Engineer: The target is a deazaflavin-dependent nitroreductase family protein from Halieaceae: MGLLQTNLVERALSQPSVIKWLKRIVPPLDLFLLRTSRGWLNTAMQSVALLETTGAKSGQQREIATLCMPHAADFVLVGSNWGQDRDPAWAHNLRANPKPRVSFRGYVGEAYARELVGEERALVWQKLVEFNPQYARYQQGTQRQLPLFLLSRTL

The starting minibinder is: DKEEIKKKLKRLKKFIKKNVKNKIIKEFLLEILENLEKPKDMDPEEYKKKFKFLTKFVFLIVKLQ

Folding the sequences together gives this model.
Amino acid sequence: MGLLQTNLVERALSQPSVIKWLKRIVPPLDLFLLRTSRGWLNTAMQSVALLETTGAKSGQQREIATLCMPHAADFVLVGSNWGQDRDPAWAHNLRANPKPRVSFRGYVGEAYARELVGEERALVWQKLVEFNPQYARYQQGTQRQLPLFLLSRTL
Amino acid sequence: DKEEIKKKLKRLKKFIKKNVKNKIIKEFLLEILENLEKPKDMDPEEYKKKFKFLTKFVFLIVKLQ
């Protein structure tokens, strides 16, 4: 327990056991902070949303914290899956069930998810890279085109 | 303005150090506050909202301990 006191322990970076403990604790805490703050708080204080999706076949609710960009009155999600070669599960779930719930920057409610393609995707992608250059690095690490979803508020 | 925000930040940091009893929770709250401080170009409205909610969370912890 003394090894996992703060995010400062993460700066000791060469110790896999410390990283393993942080992976256990930080995600549940991020979900709690996001849920209790209407999408404002997370441990890293980044632009993060709480996303609740319905499983494509199971119908089970899935809850995840993910990076999110505000876009006028809407918001954009990117299926980077931390650079892996497969789309994240929530992207598949949104394609099947495009009515997630979202907590982000004070909005708490249902949204409608539309996958961006073609020219519209290209324009939004430029804004995403300006917002957080890490998205460009994720795209450079894979040959798949990262899926982008525009989430529109339904309220 | 920036000067008022800086004063509020120092006050919250001092409040956490003085009033949060659990050492682990204290250091965790200070780390979150530091993560709020790091971005130099954060939107002022975003900063203000995050600071407000963090402050409420800190006060709740102190009241419940």

Analyst: All structures and binding effects here are model predictions, and experiments might show otherwise.

Engineer: If we swap in I to M at position 32, K to R at 50 and F to V at 53, does the binder hold on any differently?

Analyst: Yes, it is predicted to hold better, and becomes the current lead. In a shifted pose, M32 trades target M45 for L33 and L41, keeping T43. R50 hydrogen-bonds to the target backbone at M45 as well as Q46, despite the positive R105 nearby. The smaller V53 keeps target W40 and L41 but drops S37. Credit can't be divided among them.

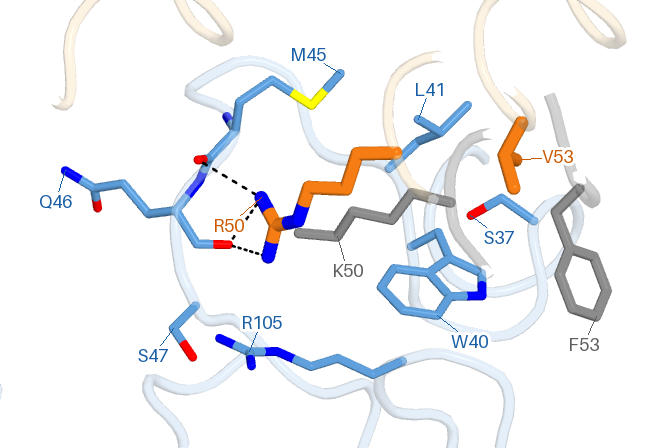
K to R at 50 and F to V at 53 near target W40, L41 and M45, with old side chains gray, new ones orange and target residues blue. The close-ups each come from a single predicted structure, whose polar contacts are dashed; the discussion ignores those that don't recur across predictions.

Engineer: Could F to M at position 28 with E to P at 31 weaken the interaction?

Analyst: Yes, a severe weakening is predicted, with no reliable placement. F28 lay against target L29, and E31 against target K23. Proline lacks a backbone NH and may disrupt the binder's second helix.

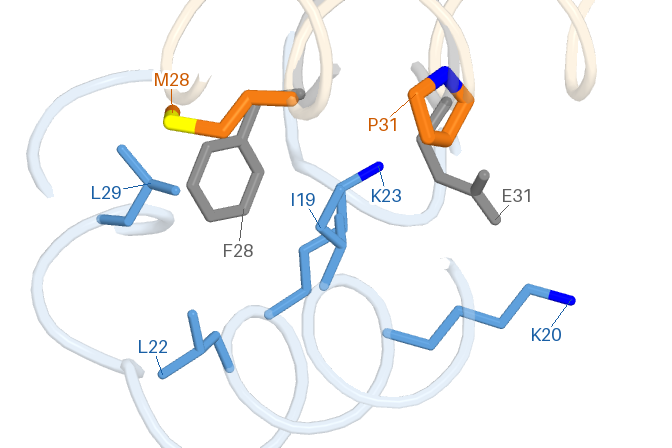
F to M at 28 and E to P at 31, overlaid on the earlier pose near target K23 and L29.

Engineer: Would K to S at position 23 with M to Y at 42 tighten or loosen the grip?

Analyst: Neither, the predictions suggest, so the lead stays. S23 gives up a contact with target S14, and Y42 loses methionine's faint touch on target M45. Neither contact seems essential here.

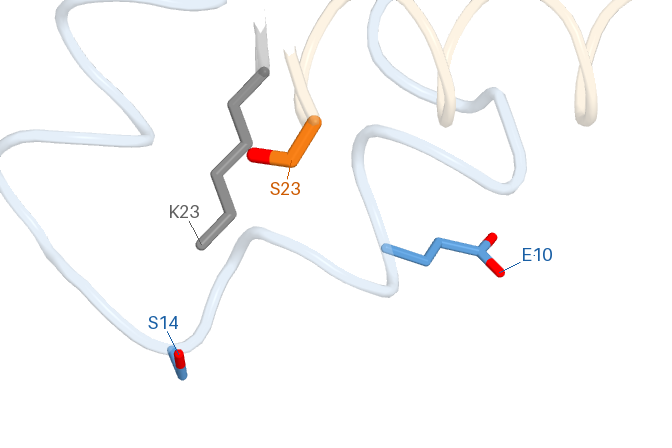
K to S at 23 near target E10 and S14.

Engineer: Does F to R at position 28 with L to W at 54 reduce affinity?

Analyst: Yes, predicted affinity falls sharply, and no convincing complex forms. F28 and L54 met the target's hydrophobic L29 and M45. A charge at the first or extra bulk at the second could be responsible.

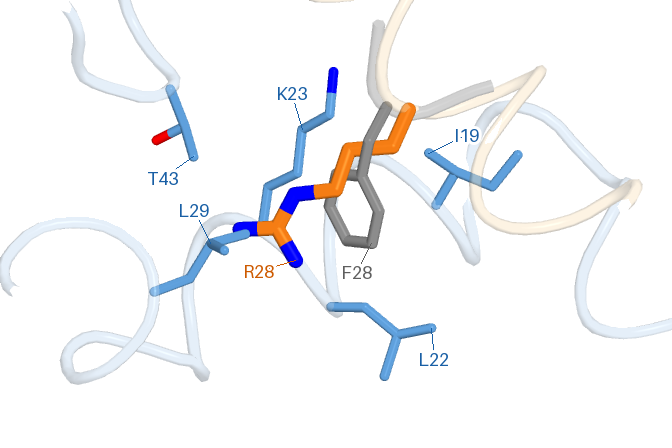
F to R at 28, overlaid on the earlier pose near target L22 and L29.

Engineer: Does F to I at position 28 with D to I at 41 leave binding intact?

Analyst: Yes, and predicted binding improves greatly, making this the current lead. I28 keeps target L29, while the loop's I41 reaches target F131, where aspartate had no stable partner. R50 moves a backbone hydrogen bond from target M45 to W40. Better hydrophobic packing at either position may explain the gain.

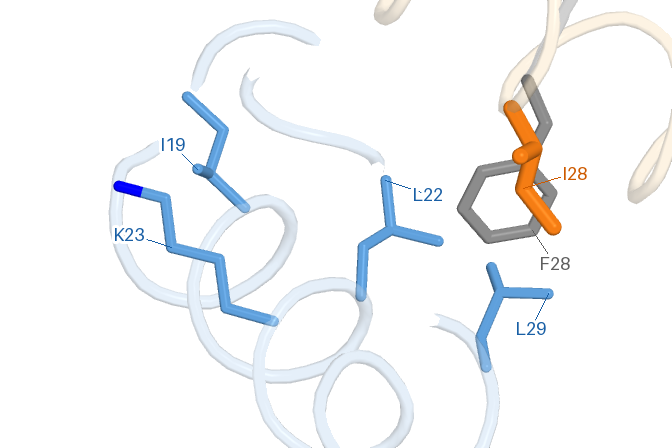
F to I at 28 near target L22 and L29.

Engineer: Might a mutant with E to T at position 31 and F to K at 57 bind more poorly?

Analyst: Yes, far poorer binding is expected, with no dependable pose. E31 only grazed target T43, but F57 sat against target F32, L33 and L41. Placing a charge on that greasy patch is the likelier cause.

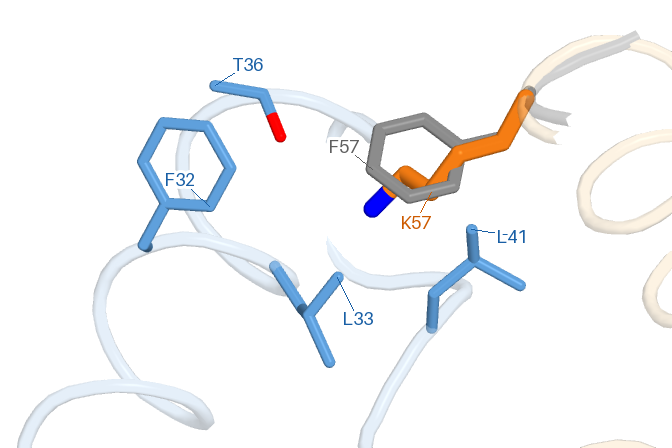
F to K at 57, overlaid on the earlier pose near target F32, L33 and L41.

Engineer: With M to F at position 42 and K to I at 49, does the hold change?

Analyst: Not really; the predicted hold is similar, and neither is kept. F42 packs against target M45 and Q46, and I49 still meets target W40. But the pose shifts and R50 loses its hydrogen bond to target Q46, perhaps offsetting the gain.

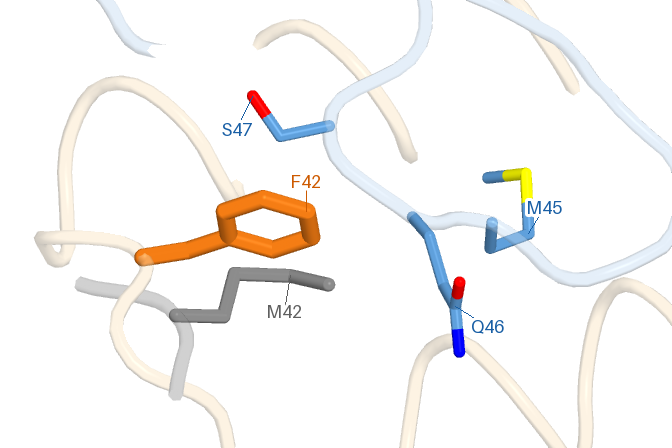
M to F at 42 near target M45, Q46 and S47.

Engineer: Could E to H at position 31, E to K at 46 and K to P at 49 weaken the interaction?

Analyst: Yes, it is predicted to weaken. H31 still only brushes target T43 and P49 still meets target W40, but K46 loses the salt bridge to target R105, and R50 its hydrogen bond to W40. Charge reversal and a helical proline are both suspects.

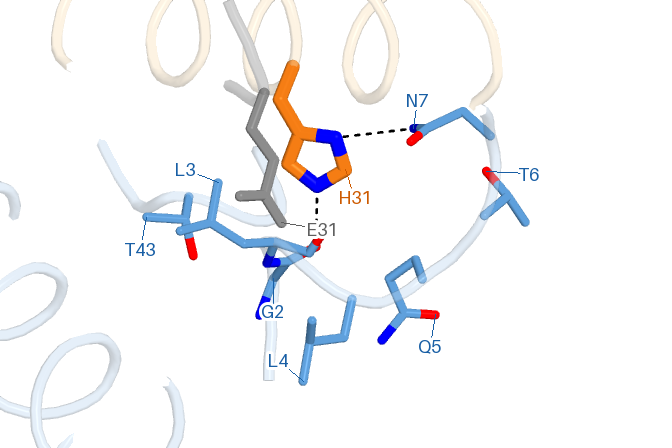
E to H at 31 near target T6 and T43.

Engineer: Would E to F at position 31 with M to F at 42 tighten or loosen the grip?

Analyst: Neither, in the prediction. F31 makes fuller contact with target T43, apparently without benefit, and F42 finds no lasting partner this time.

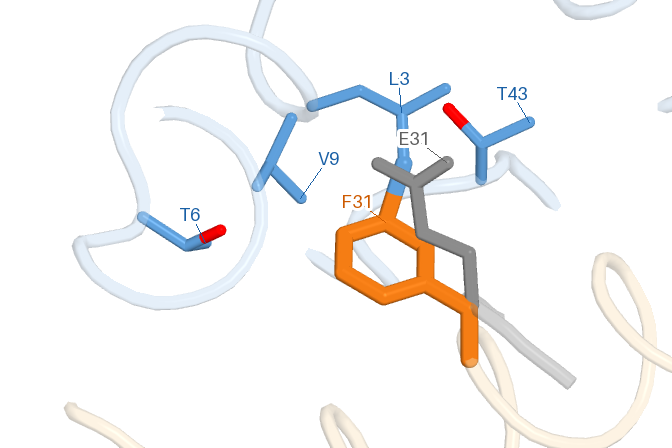
E to F at 31 near target T6 and T43.

Engineer: Does E to M at position 31 with L to I at 54 reduce affinity?

Analyst: No, predicted affinity stays about level. M31 also rests on target T43, and I54 exchanges light touches on target L41 and M45 for firmer packing on L41. Again, extra packing brings no evident gain.

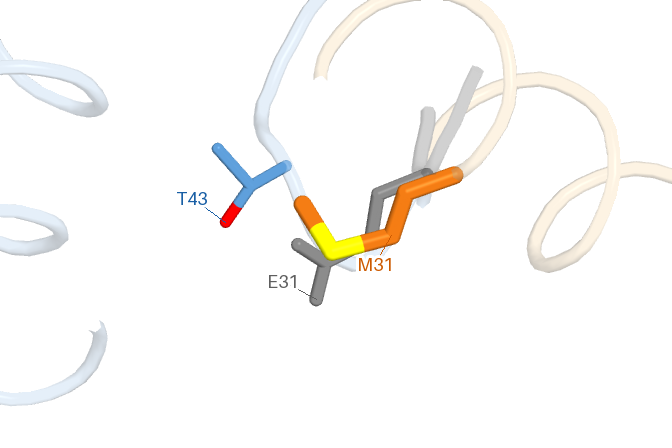
E to M at 31 beside target T43.

Engineer: Does M to F at position 42 with L to S at 60 leave binding intact?

Analyst: Yes, and it improves predicted binding, so this is now the current lead. F42 spreads over target M45, Q46 and S47, though R50 loses its hydrogen bond to Q46. Position 60 has no stable target contact either way. Since F42 brought no gain in two earlier pairings, S60 may help indirectly, but the contacts don't show how.

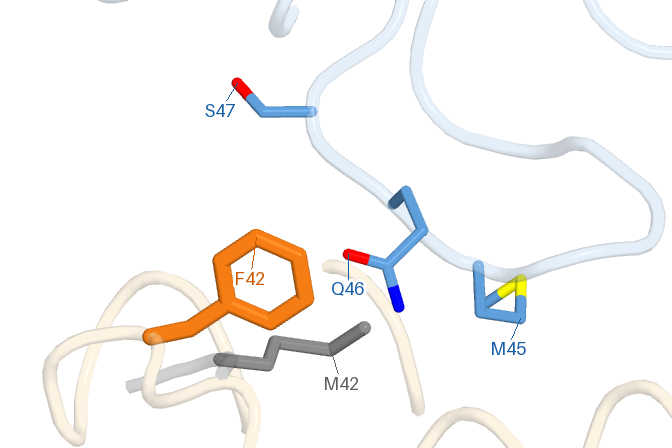
M to F at 42 against target M45, Q46 and S47.

Engineer: Might I to L at position 5 with D to P at 43 make the binder bind more poorly?

Analyst: No, similar binding is expected, and the lead stands. Neither position engages the target before or after. M32 slips off target L41 and F42 off target M45, at no apparent cost.

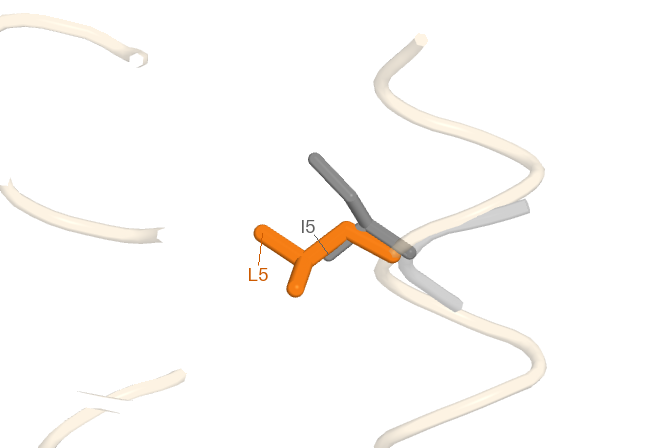
I to L at 5, with the old binder overlaid on the new pose and no target residue close enough to draw.

Engineer: If we swap in N to E at position 35 and V to L at 53, does the hold differ?

Analyst: Yes, the predicted hold is weaker. E35 stays on target A44 and M45 but loses the hydrogen bond to T43's backbone, plausibly because glutamate lacks asparagine's donor group. L53 keeps target W40 and L41. The pose shifts, adding contacts at I24 and I28 but pulling F42 off target M45 and Q46.

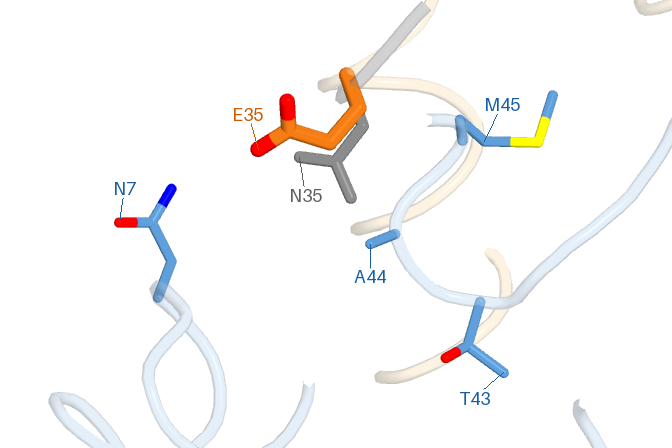
N to E at 35 near target T43, A44 and M45.

Engineer: Could L to M at position 36 with F to Q at 57 weaken the interaction?

Analyst: Yes, drastically in the prediction, which finds no trustworthy pose. L36 lay on target M45, and methionine is a mild substitute. Glutamine is the second polar replacement for F57 to accompany a collapse, suggesting that target F32, L33 and L41 need a hydrophobic partner.

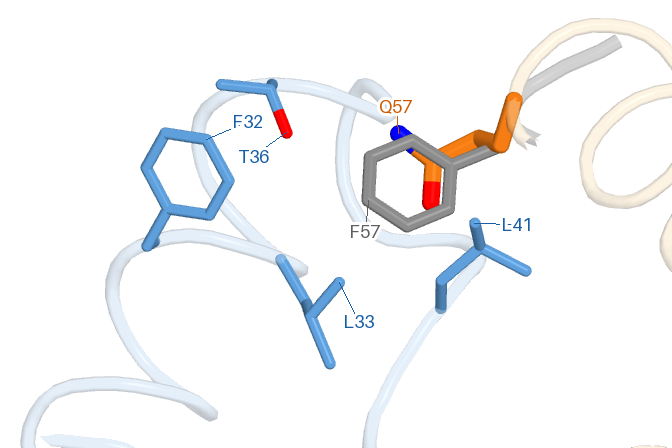
F to Q at 57, overlaid on the earlier pose near target F32, L33 and L41.

Engineer: Would K to G at position 23 with E to Y at 46 tighten or loosen the grip?

Analyst: The prediction is looser. In the current lead, K23 pairs with target E10 and E46 with target R105, and both salt bridges go. Y46 packs on target W40 and R105 but offers no negative charge. The pose also shifts, so the causes are entangled.

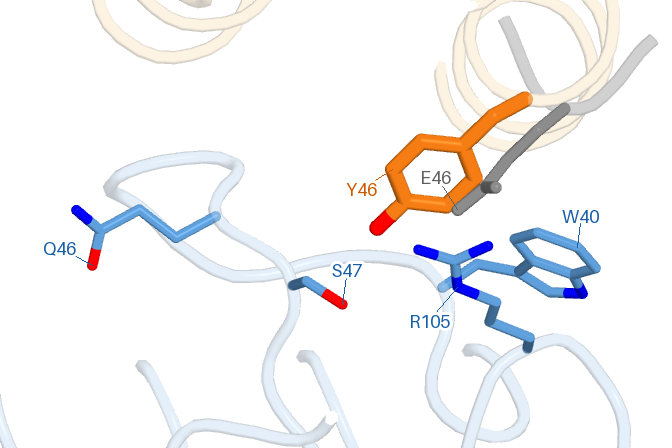
E to Y at 46 near target W40 and R105.

Engineer: Does R to E at position 11, K to E at 48 and K to I at 49 reduce affinity?

Analyst: No, predicted affinity is much the same. Both charge reversals lie off the interface, and I49 meets target W40 as lysine did, suggesting this contact needs no charge.

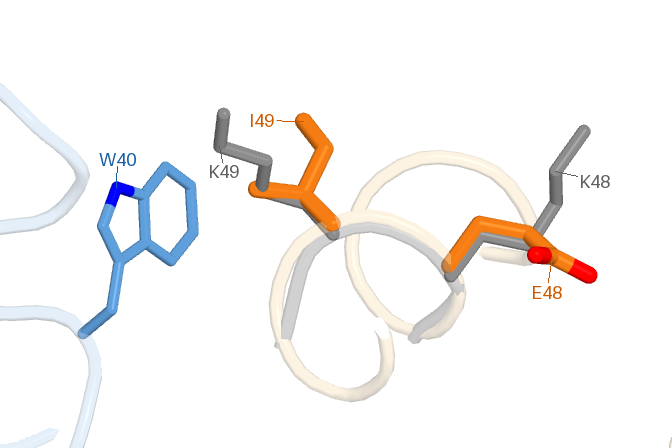
K to I at 49 and K to E at 48 near target W40.

Engineer: Does I to T at position 28 with K to M at 49 leave binding intact?

Analyst: No, predicted binding is impaired. M49 keeps target W40, but the smaller, polar T28 scarcely reaches target L29, and M32 and F42 lose contacts. Since position 49 tolerates isoleucine, T28 is the likelier cause.

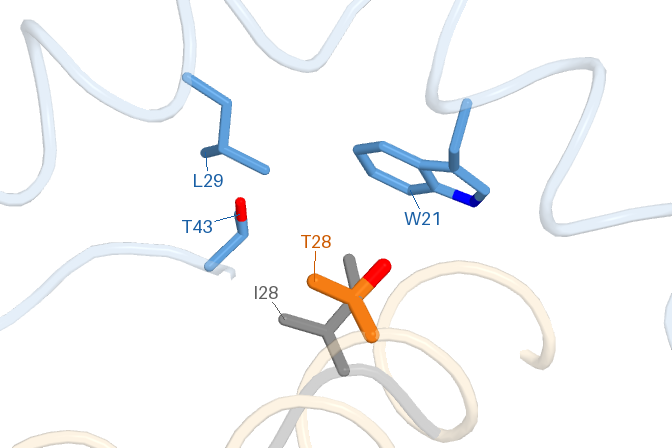
I to T at 28 near target W21, L29 and T43.

Engineer: Might a mutant with K to F at position 23 and F to L at 42 bind more poorly?

Analyst: Yes, poorer binding is expected. F23 forfeits the salt bridge to target E10, and L42 loses the ring's packing on target M45, Q46 and S47. Either loss could matter.

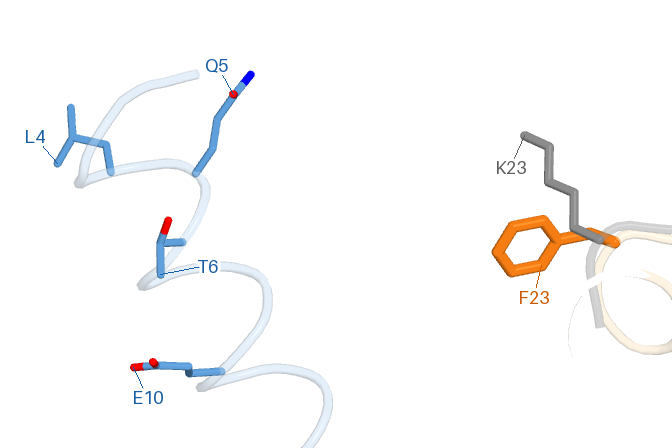
K to F at 23 near target T6 and E10.

Engineer: Which design comes out best overall?

Analyst: The current lead, carrying I28, M32, I41, F42, R50, V53 and S60, which is predicted to bind far better than the start: DKEEIKKKLKRLKKFIKKNVKNKIIKEILLEMLENLEKPKIFDPEEYKKRFKVLTKFVFSIVKLQ

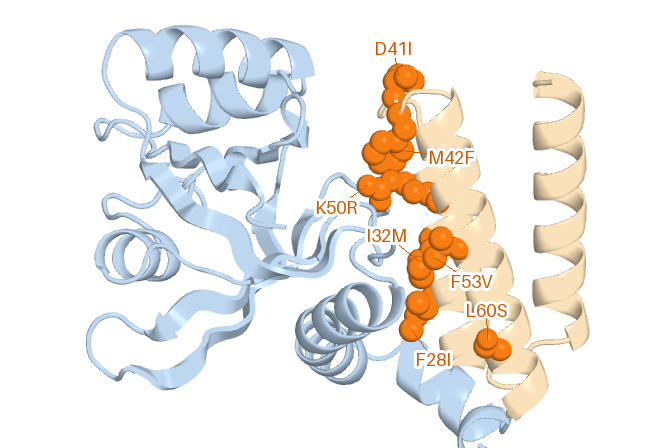
The final complex, with the target pale blue, the binder pale orange and side chains that differ from the start as orange spheres.

Engineer: What does this target want from a binder?

Analyst: The predictions favor a hydrophobic center: F57 on target F32, L33 and L41, I28 on target L29, and compact V53 on target W40 and L41. M32 and L36 cover target M45, with the F42 ring alongside, and I24 meets target L4.

Around that, they favor N35 and R50 hydrogen-bonding to the target backbone at T43 and W40, and salt bridges from K23 to target E10 and E46 to target R105. Position 49 accepts lysine or isoleucine, and larger hydrophobics at 31 add little.

They disfavor polar or charged residues at 28 and 57, prolines within the contacting helices, and losing the amide at 35 or the acid at 46. Every mutant combines mutations, so these individual preferences remain inferences.